Nanobody variants against a bacterial HTH cro/C1-type domain-containing protein

The surface covered by the nanobody comprised the target's N-terminal loop, a helical stretch rich in glutamate, and a patch around a phenylalanine further along the chain. All structures and effects on binding were computed, and none was measured.

Target sequence: MKSLPNIHPGEVLLEEFIVPLGISQNALARATGVPPRRINEIVLGKRSVTADTAVRLAAALGTSERFWLGLQADYDLEEAHRALGPAVDRIARIAA

Starting nanobody: QVQLQESGGGLVQAGGSLRLSCAASGTISILSAMGWYRQAPGKEREFVATIFRRGLAYYADSVKGRFTISRDNAKNTVYLQMNSLKPEDTAVYYCAVDRNGNGYFGGANAYWGQGTQVTVSS

Structure prediction before any mutation:
Amino acid sequence: MKSLPNIHPGEVLLEEFIVPLGISQNALARATGVPPRRINEIVLGKRSVTADTAVRLAAALGTSERFWLGLQADYDLEEAHRALGPAVDRIARIAA
Amino acid sequence: QVQLQESGGGLVQAGGSLRLSCAASGTISILSAMGWYRQAPGKEREFVATIFRRGLAYYADSVKGRFTISRDNAKNTVYLQMNSLKPEDTAVYYCAVDRNGNGYFGGANAYWGQGTQVTVSS
Repeated sequence: MKSLPNIHPGEVLLEEFIVPLGISQNALARATGVPPRRINEIVLGKRSVTADTAVRLAAALGTSERFWLGLQADYDLEEAHRALGPAVDRIARIAA
Repeated sequence: QVQLQESGGGLVQAGGSLRLSCAASGTISILSAMGWYRQAPGKEREFVATIFRRGLAYYADSVKGRFTISRDNAKNTVYLQMNSLKPEDTAVYYCAVDRNGNGYFGGANAYWGQGTQVTVSS
């Protein structure tokens, strides 16, 4: 697949959960037991969703844990591809 | 299992409009994104648009401002309104639903429809 936008989990957290549910970032931080800065930095795209955070968000929001980890994995892979650029094409396949 | 049925394709003149629909049967995760991809002859399948359950949408740069994606959650249906169509929009358009809400990984992690042909004449 080509031309896929790189979707940070924080935008999904904000626009698909926090805003529609009518809760604040501070309320989500209290519900999940994390510092408010962690929620804010994820929402701003400045912090990754770790497994610890994925478990907490899944519990509080009624998602699977893999929902958050999947979004983060897709984001990280696309960032890595962008950073490597043509260099990835020069990696030789190890013969089987 | 989920089955996807696209409709709304056809032949249209440049500058015209079409609206694609894709109805999903079966149980879809409340969190699954739904979207549209397209494949022109001799080219790789490419992303067009995706929409999450509550309306967060993303578009390929080539269609921004001309295409609008929407969904009706009660009907498990996603729509693509295509305005200002160009000959380069000619392709088979495929509906896709993210299988488990695990983000987007491409074909292995999505249910795919059979496709509907859109042909834009100059």

Numbering ran sequentially along each chain, without an antibody numbering scheme. In the starting model, the binder's framework lay against target Met1 and Ser3 to Pro5, CDR2 ran along the helix bearing target Glu11 and Glu16, and CDR1 reached target Phe67. Every replacement was made in the binder, and each variant was compared with the incumbent, the best design up to that point.

1. Y58L replaced a CDR2 tyrosine that packed against target Pro5, Ile7 and Glu11 and hydrogen-bonded to that glutamate. It was predicted to impair binding severely, and no reliable complex emerged. Leucine lacks both the broad ring and the hydroxyl, so it probably could not serve this partly nonpolar, partly charged site.

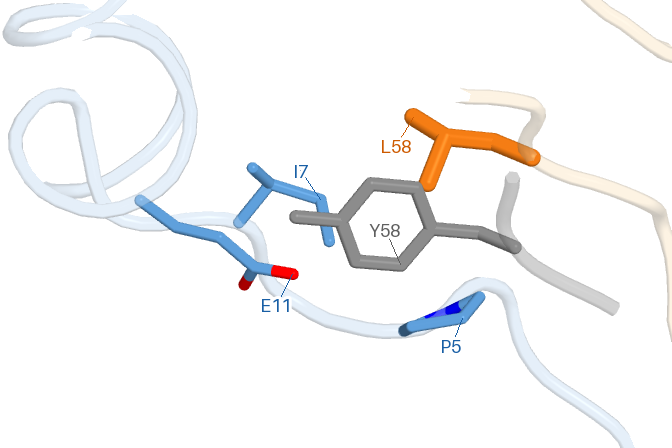
Y58L beside target Pro5, Ile7 and Glu11, with the old side chain gray, the new one orange and target residues blue. Only one of the repeated predictions is pictured each time, with dashes for its possible hydrogen bonds; the text follows the consensus of the predictions, so the two can differ.

2. L31F in CDR1 was combined with G55S and L56G in CDR2. Leu31 had rested on target Thr63 and Phe67. The backbones of Gly55 and Leu56 hydrogen-bonded to target Glu16, and Leu56 also packed on target Val12, Glu15 and Glu16. The set was predicted to impair binding greatly. No dependable pose was found, and the three effects could not be separated.

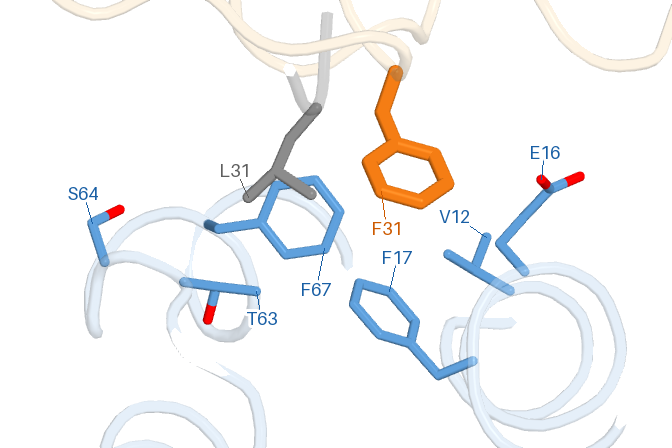
L31F among target Phe17, Thr63, Ser64 and Phe67.

3. G101K put a long, charged side chain at a CDR3 glycine that only grazed target Phe67. Predicted binding was sharply impaired, with no credible placement of the binder. The loop may have lacked room for lysine or needed glycine's backbone freedom.

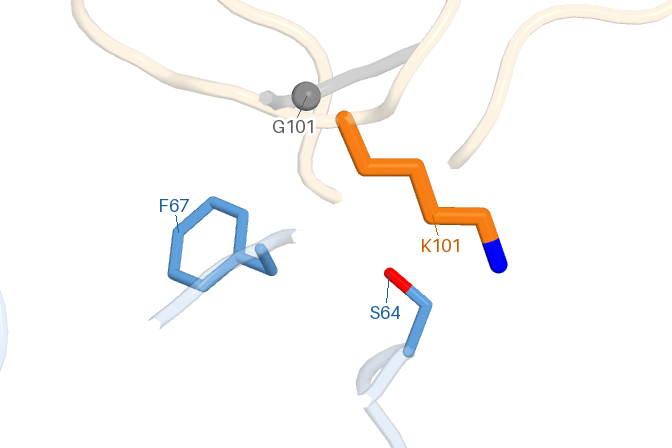
G101K near target Ser64 and Phe67.

4. L31F was tested alone, at the leucine lying on target Thr63 and Phe67. It was predicted to improve binding and became the incumbent. Phe31 kept both contacts and added target Phe17 and Gly62, suggesting that the larger ring filled this aromatic patch more completely. The loss in variant 2 therefore probably came from its CDR2 replacements.

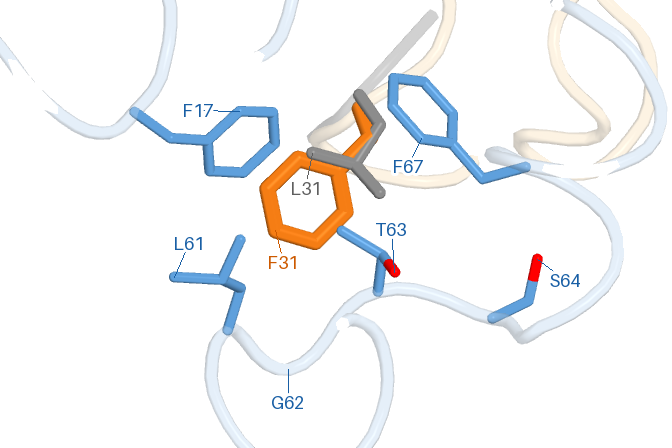
L31F with target Phe17, Leu61, Gly62, Thr63 and Phe67.

5. A33I in CDR1 accompanied N100G and F105L in CDR3. Neither Ala33 nor Asn100 had touched the target consistently, while Phe105 packed on target Asp74. Together they were predicted to improve binding, and all were carried forward. Leu105 packed on target Ile7 and hydrogen-bonded to target Asp74 through its backbone. Ile33 brushed target Leu71, and Gly100 brushed target Ser64. Elsewhere, binder Phe47, Phe52 and Tyr104 gained packing on target Ser3, Phe67 and Gly70, respectively, although binder Gly55 lost its bond to target Glu16. Better nonpolar fit was a plausible cause, but no single replacement could be credited.

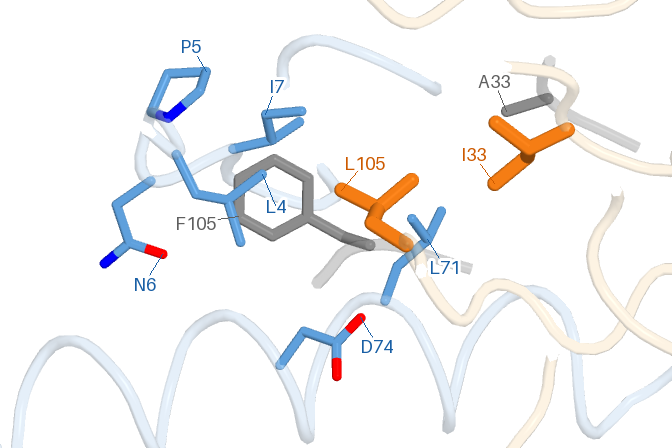
F105L and A33I with target Leu4, Ile7, Leu71 and Asp74.

6. R54K and L56I in CDR2 were joined by G103Y in CDR3. Arg54 had hydrogen-bonded with target Glu16 and lain across target Pro20 and Leu21. Leu56 packed on target Val12 and Glu15, and Gly103 skimmed the helix from target Arg66 to Asp74. The variant was predicted to impair binding heavily and gave no trustworthy pose. Lysine's more limited hydrogen bonding, isoleucine's branching or tyrosine's bulk could each have contributed.

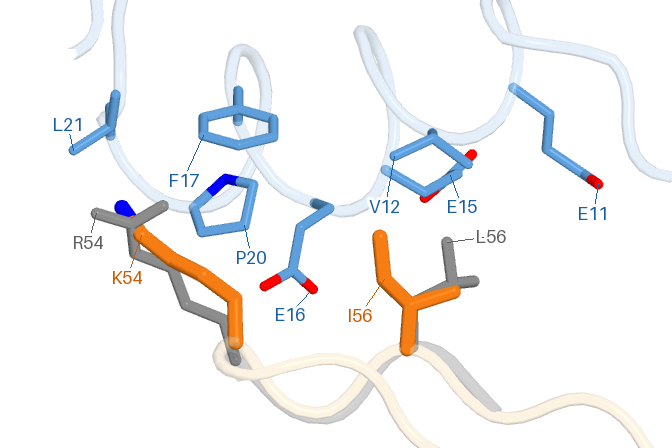
R54K and L56I laid onto the earlier pose, with target Val12, Glu15, Glu16, Pro20 and Leu21.

7. F52V and R54H altered CDR2, and N102S altered CDR3. Phe52 had spanned target Val12, Glu16, Phe67 and Leu71, Arg54 engaged target Glu16, Pro20 and Leu21, and Asn102 leaned on target Arg66. A large impairment of binding was predicted, without a convincing complex. Valine probably could not bridge the two helices as the ring had, though the other replacements may have shared responsibility.

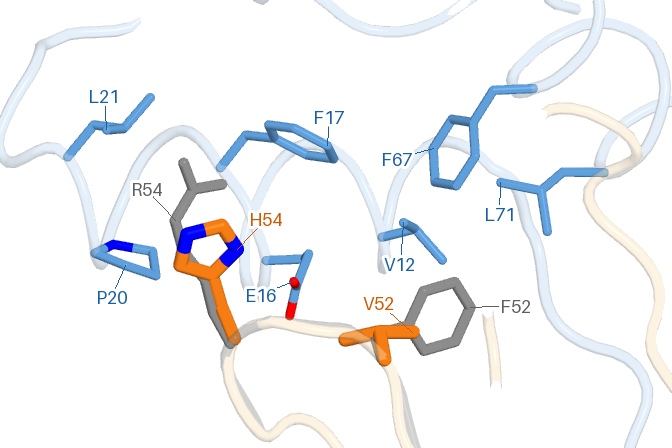
R54H and F52V laid onto the earlier pose, with target Val12, Glu16, Pro20, Phe67 and Leu71.

8. L56K introduced a positive charge where the CDR2 leucine packed on target Val12 and Glu15. This was predicted to impair binding strongly, and the binder found no reliable position. Despite the surrounding glutamates, the site seemed to value leucine's nonpolar shape above an opposing charge.

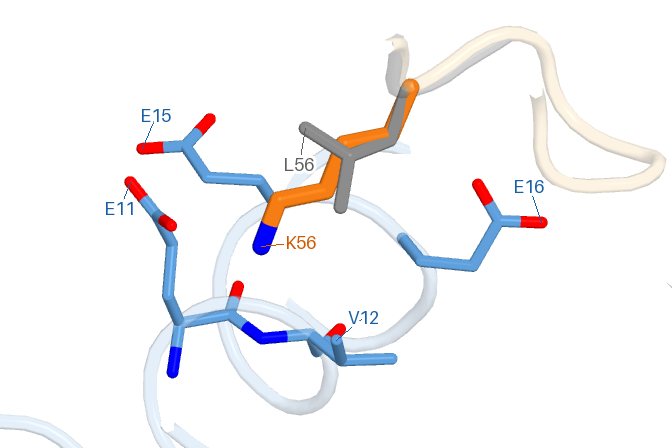
L56K laid onto the earlier pose, with target Glu11, Val12, Glu15 and Glu16.

9. Y104S removed a CDR3 ring that rested on target Gly70. The replacement was predicted to improve binding and was kept. Ser104 itself only brushed target Asp74, but CDR2 gained contacts: Phe52 reached target Ile7, Leu56 reached target Glu11, and Gly55 recovered its bond to target Glu16. Binder Phe47 lost its backbone bond with target Lys2 and its packing on target Ser3, and binder Asn102 eased off target Arg66. Removing the bulk may have let the binder settle more favorably.

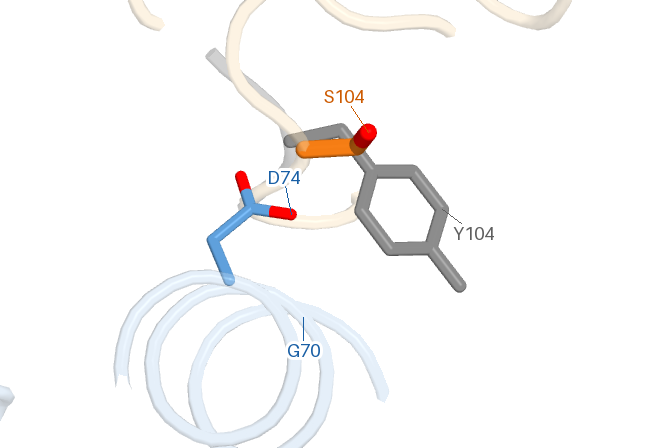
Y104S beside target Gly70 and Asp74.

10. Y58M in CDR2 came with N102D and S104Y in CDR3. Tyr58 had held target Pro5, Ile7 and Glu11, while Asn102 lightly touched target Ser64, Arg66, Phe67 and Gly70, and Ser104 grazed target Asp74. Binding was predicted to be greatly impaired, and the pose shifted. Met58 now lay on target Leu71, and Asp102 only skimmed target Ser64. Tyr104 packed on target Phe67, Gly70 and Leu71 and hydrogen-bonded to target Asp74. Binder Phe31 left target Gly62 and Thr63 for Leu21, and binder Phe47 lost target Pro5. The new contacts apparently did not make up for the original arrangement.

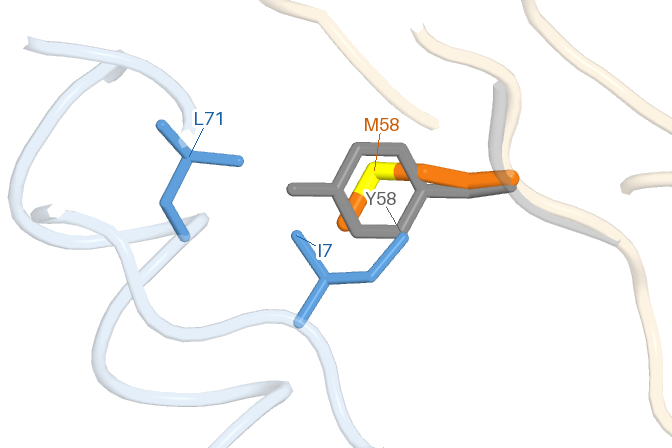
Y58M with target Ile7 and Leu71, the old binder laid onto the new pose.

11. I33G stripped the side chain from a CDR1 residue that by then packed on target Phe67. It was predicted to impair binding markedly, leaving no dependable pose. Glycine probably left a gap at the aromatic patch and may also have loosened the binder locally.

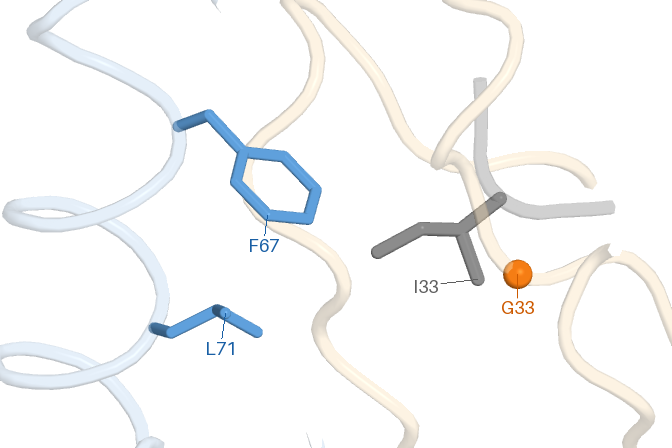
I33G near target Phe67 and Leu71.

12. I33V in CDR1 was combined with L105G and N109Y in CDR3. Ile33 had touched target Phe67, and Asn109 had no steady partner. Leu105 packed on target Leu4 and Ile7, with its backbone bonded to target Asp74. The combination was predicted to impair binding severely and yielded no credible complex. Loss of the leucine's nonpolar packing was a likely contributor, but it was not tested alone.

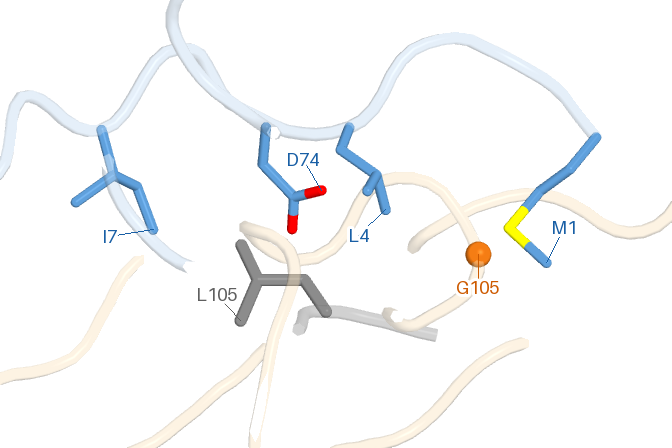
L105G laid onto the earlier pose, with target Met1, Leu4, Ile7 and Asp74.

13. N102V replaced the CDR3 asparagine that lightly touched target Ser64, Arg66, Phe67 and Gly70. Predicted binding was greatly impaired, and no pose could be trusted. Such faint contacts did not explain the loss, although a branched valine may have disfavored a loop shape that asparagine allowed.

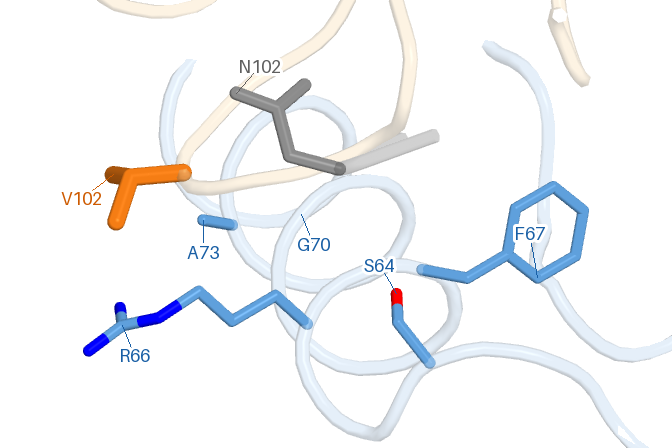
N102V laid onto the earlier pose, with target Ser64, Arg66, Phe67 and Gly70.

14. Y58L was applied to the current incumbent, whose tyrosine still packed on target Pro5, Ile7 and Glu11 and hydrogen-bonded to the last. It was predicted to impair binding sharply, again without a reliable complex. The gains in CDR1 and CDR3 apparently had not made this tyrosine dispensable.

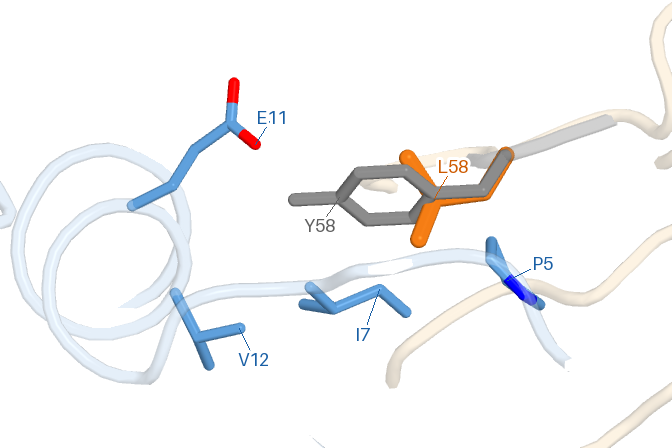
Y58L laid onto the earlier pose, with target Pro5, Ile7, Glu11 and Val12.

15. G103A added a methyl group to a CDR3 glycine whose backbone hydrogen-bonded to the backbone of target Leu71. Binding was predicted to be heavily impaired. Ala103 made no steady target contact, and binder Leu105 lost its bond to target Asp74. In CDR2, Phe52 lost its packing on target Ile7, as did Leu56 on target Glu16. Even one methyl group seemed incompatible with the loop's close approach to the helix.

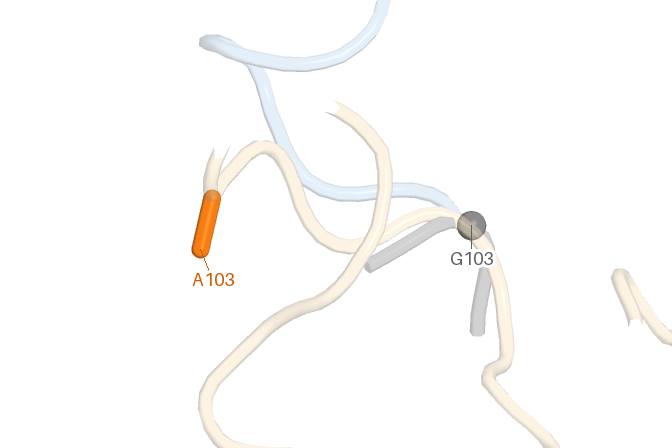
G103A with the old binder laid onto the new pose and no target residue near enough to draw.

16. F31L, S104Y and L105F restored three starting residues. Phe31 had covered target Phe17, Gly62, Thr63 and Phe67, Ser104 grazed target Asp74, and Leu105 engaged target Leu4, Ile7 and Asp74. The set was predicted to impair binding strongly, and no convincing pose remained. This agreed with variants 4 and 9, though it did not isolate position 105.

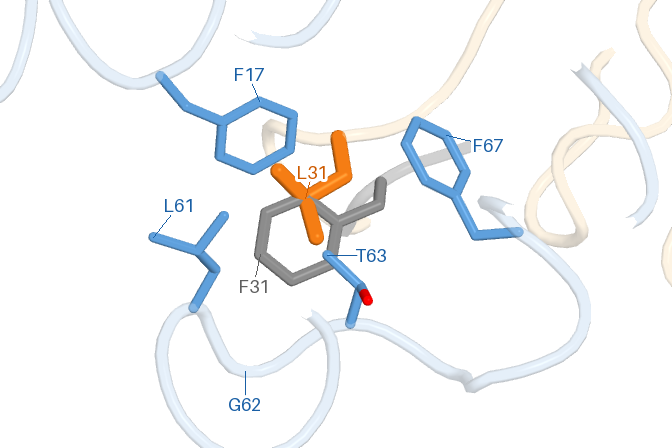
F31L with target Phe17, Leu61, Gly62, Thr63 and Phe67.

17. G55R and Y58F in CDR2 were combined with G101S in CDR3. The backbones of Gly55 and Gly101 had hydrogen-bonded to target Glu16 and Ser64, respectively, and Tyr58 both packed and hydrogen-bonded at its site by target Glu11. A large impairment of binding was predicted. Arg55 kept the backbone bond and added one to the backbone of target Glu15. Phe58 still packed on target Pro5, Ile7 and Glu11 but lacked the hydroxyl's bond. Ser101 lost the bond to target Ser64 and merely brushed target Arg66 and Phe67, while binder Ile33 came off target Phe67. Any of these losses might have outweighed the added bond.

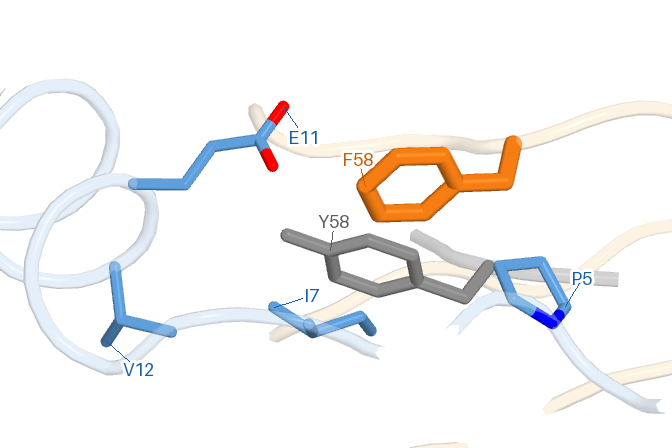
Y58F beside target Pro5, Ile7, Glu11 and Val12.

18. L56H put an imidazole where the CDR2 leucine packed on target Glu11, Val12, Glu15 and Glu16, with its backbone bonded to the last. It was predicted to impair binding greatly and produced no reliable complex. As with lysine, a more polar side chain probably fitted poorly against the valine and the glutamates' nonpolar stems.

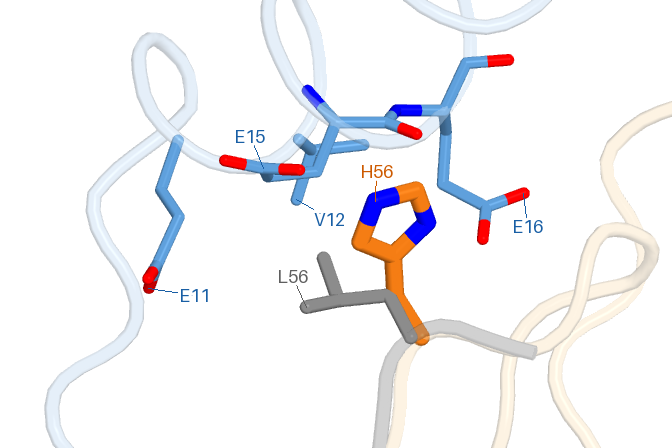
L56H laid onto the earlier pose, with target Glu11, Val12, Glu15 and Glu16.

19. G101L placed a nonpolar side chain on the CDR3 glycine whose backbone bonded to target Ser64. Predicted binding was severely impaired, with no dependable pose. Since lysine had fared similarly, as had the variant containing serine, the likely problem was space or backbone geometry rather than charge.

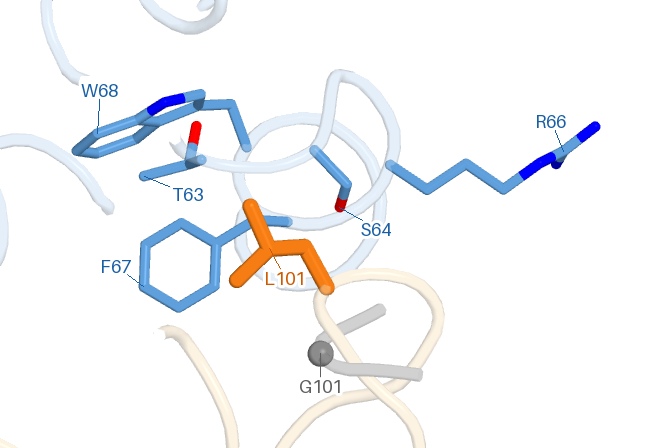
G101L laid onto the earlier pose, with target Thr63, Ser64, Arg66, Phe67 and Trp68.

The best design overall was variant 9, carrying L31F, A33I, N100G, Y104S and F105L. It was predicted to bind far better than the starting nanobody, and its interface was modelled with confidence.

Final nanobody: QVQLQESGGGLVQAGGSLRLSCAASGTISIFSIMGWYRQAPGKEREFVATIFRRGLAYYADSVKGRFTISRDNAKNTVYLQMNSLKPEDTAVYYCAVDRGGNGSLGGANAYWGQGTQVTVSS

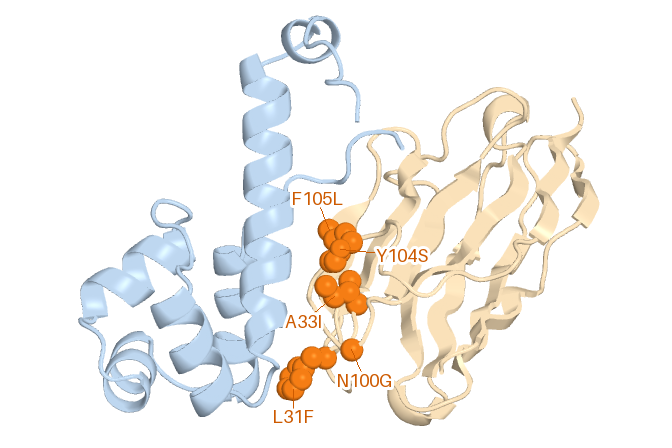
The whole final complex, with the target pale blue, the binder pale orange and side chains that differ from the start as orange spheres.

The predictions favored nonpolar coverage of the patch around target Phe67. Binder Phe31 reached from there to target Phe17, Ile33 packed on the target's ring, and Phe52 linked target Phe67 and Leu71 with Ile7 and Val12. At the target's N-terminal loop, binder Leu105 covered Leu4 and Ile7. The binder's framework added Tyr37 on target Met1, Phe47 on target Leu4 and Pro5, and a salt bridge from Glu46 to target Lys2.

Along the acidic helix, the predictions favored CDR2 backbone hydrogen bonds from positions 53 to 56 to target Glu16, leucine at 56 against target Val12, and tyrosine at 58 to combine packing with a bond to target Glu11. Binder Arg54 also lay on target Pro20, though it was never replaced alone. In CDR3, they favored glycines at 101 and 103, whose backbones bonded to target Ser64 and Leu71, with asparagine at 102 and a small serine at 104. They argued against side chains on those glycines, valine at 102, tyrosine at 104, glycine at 33, leucine at 58, and lysine or histidine at 56, however inviting the nearby glutamates looked.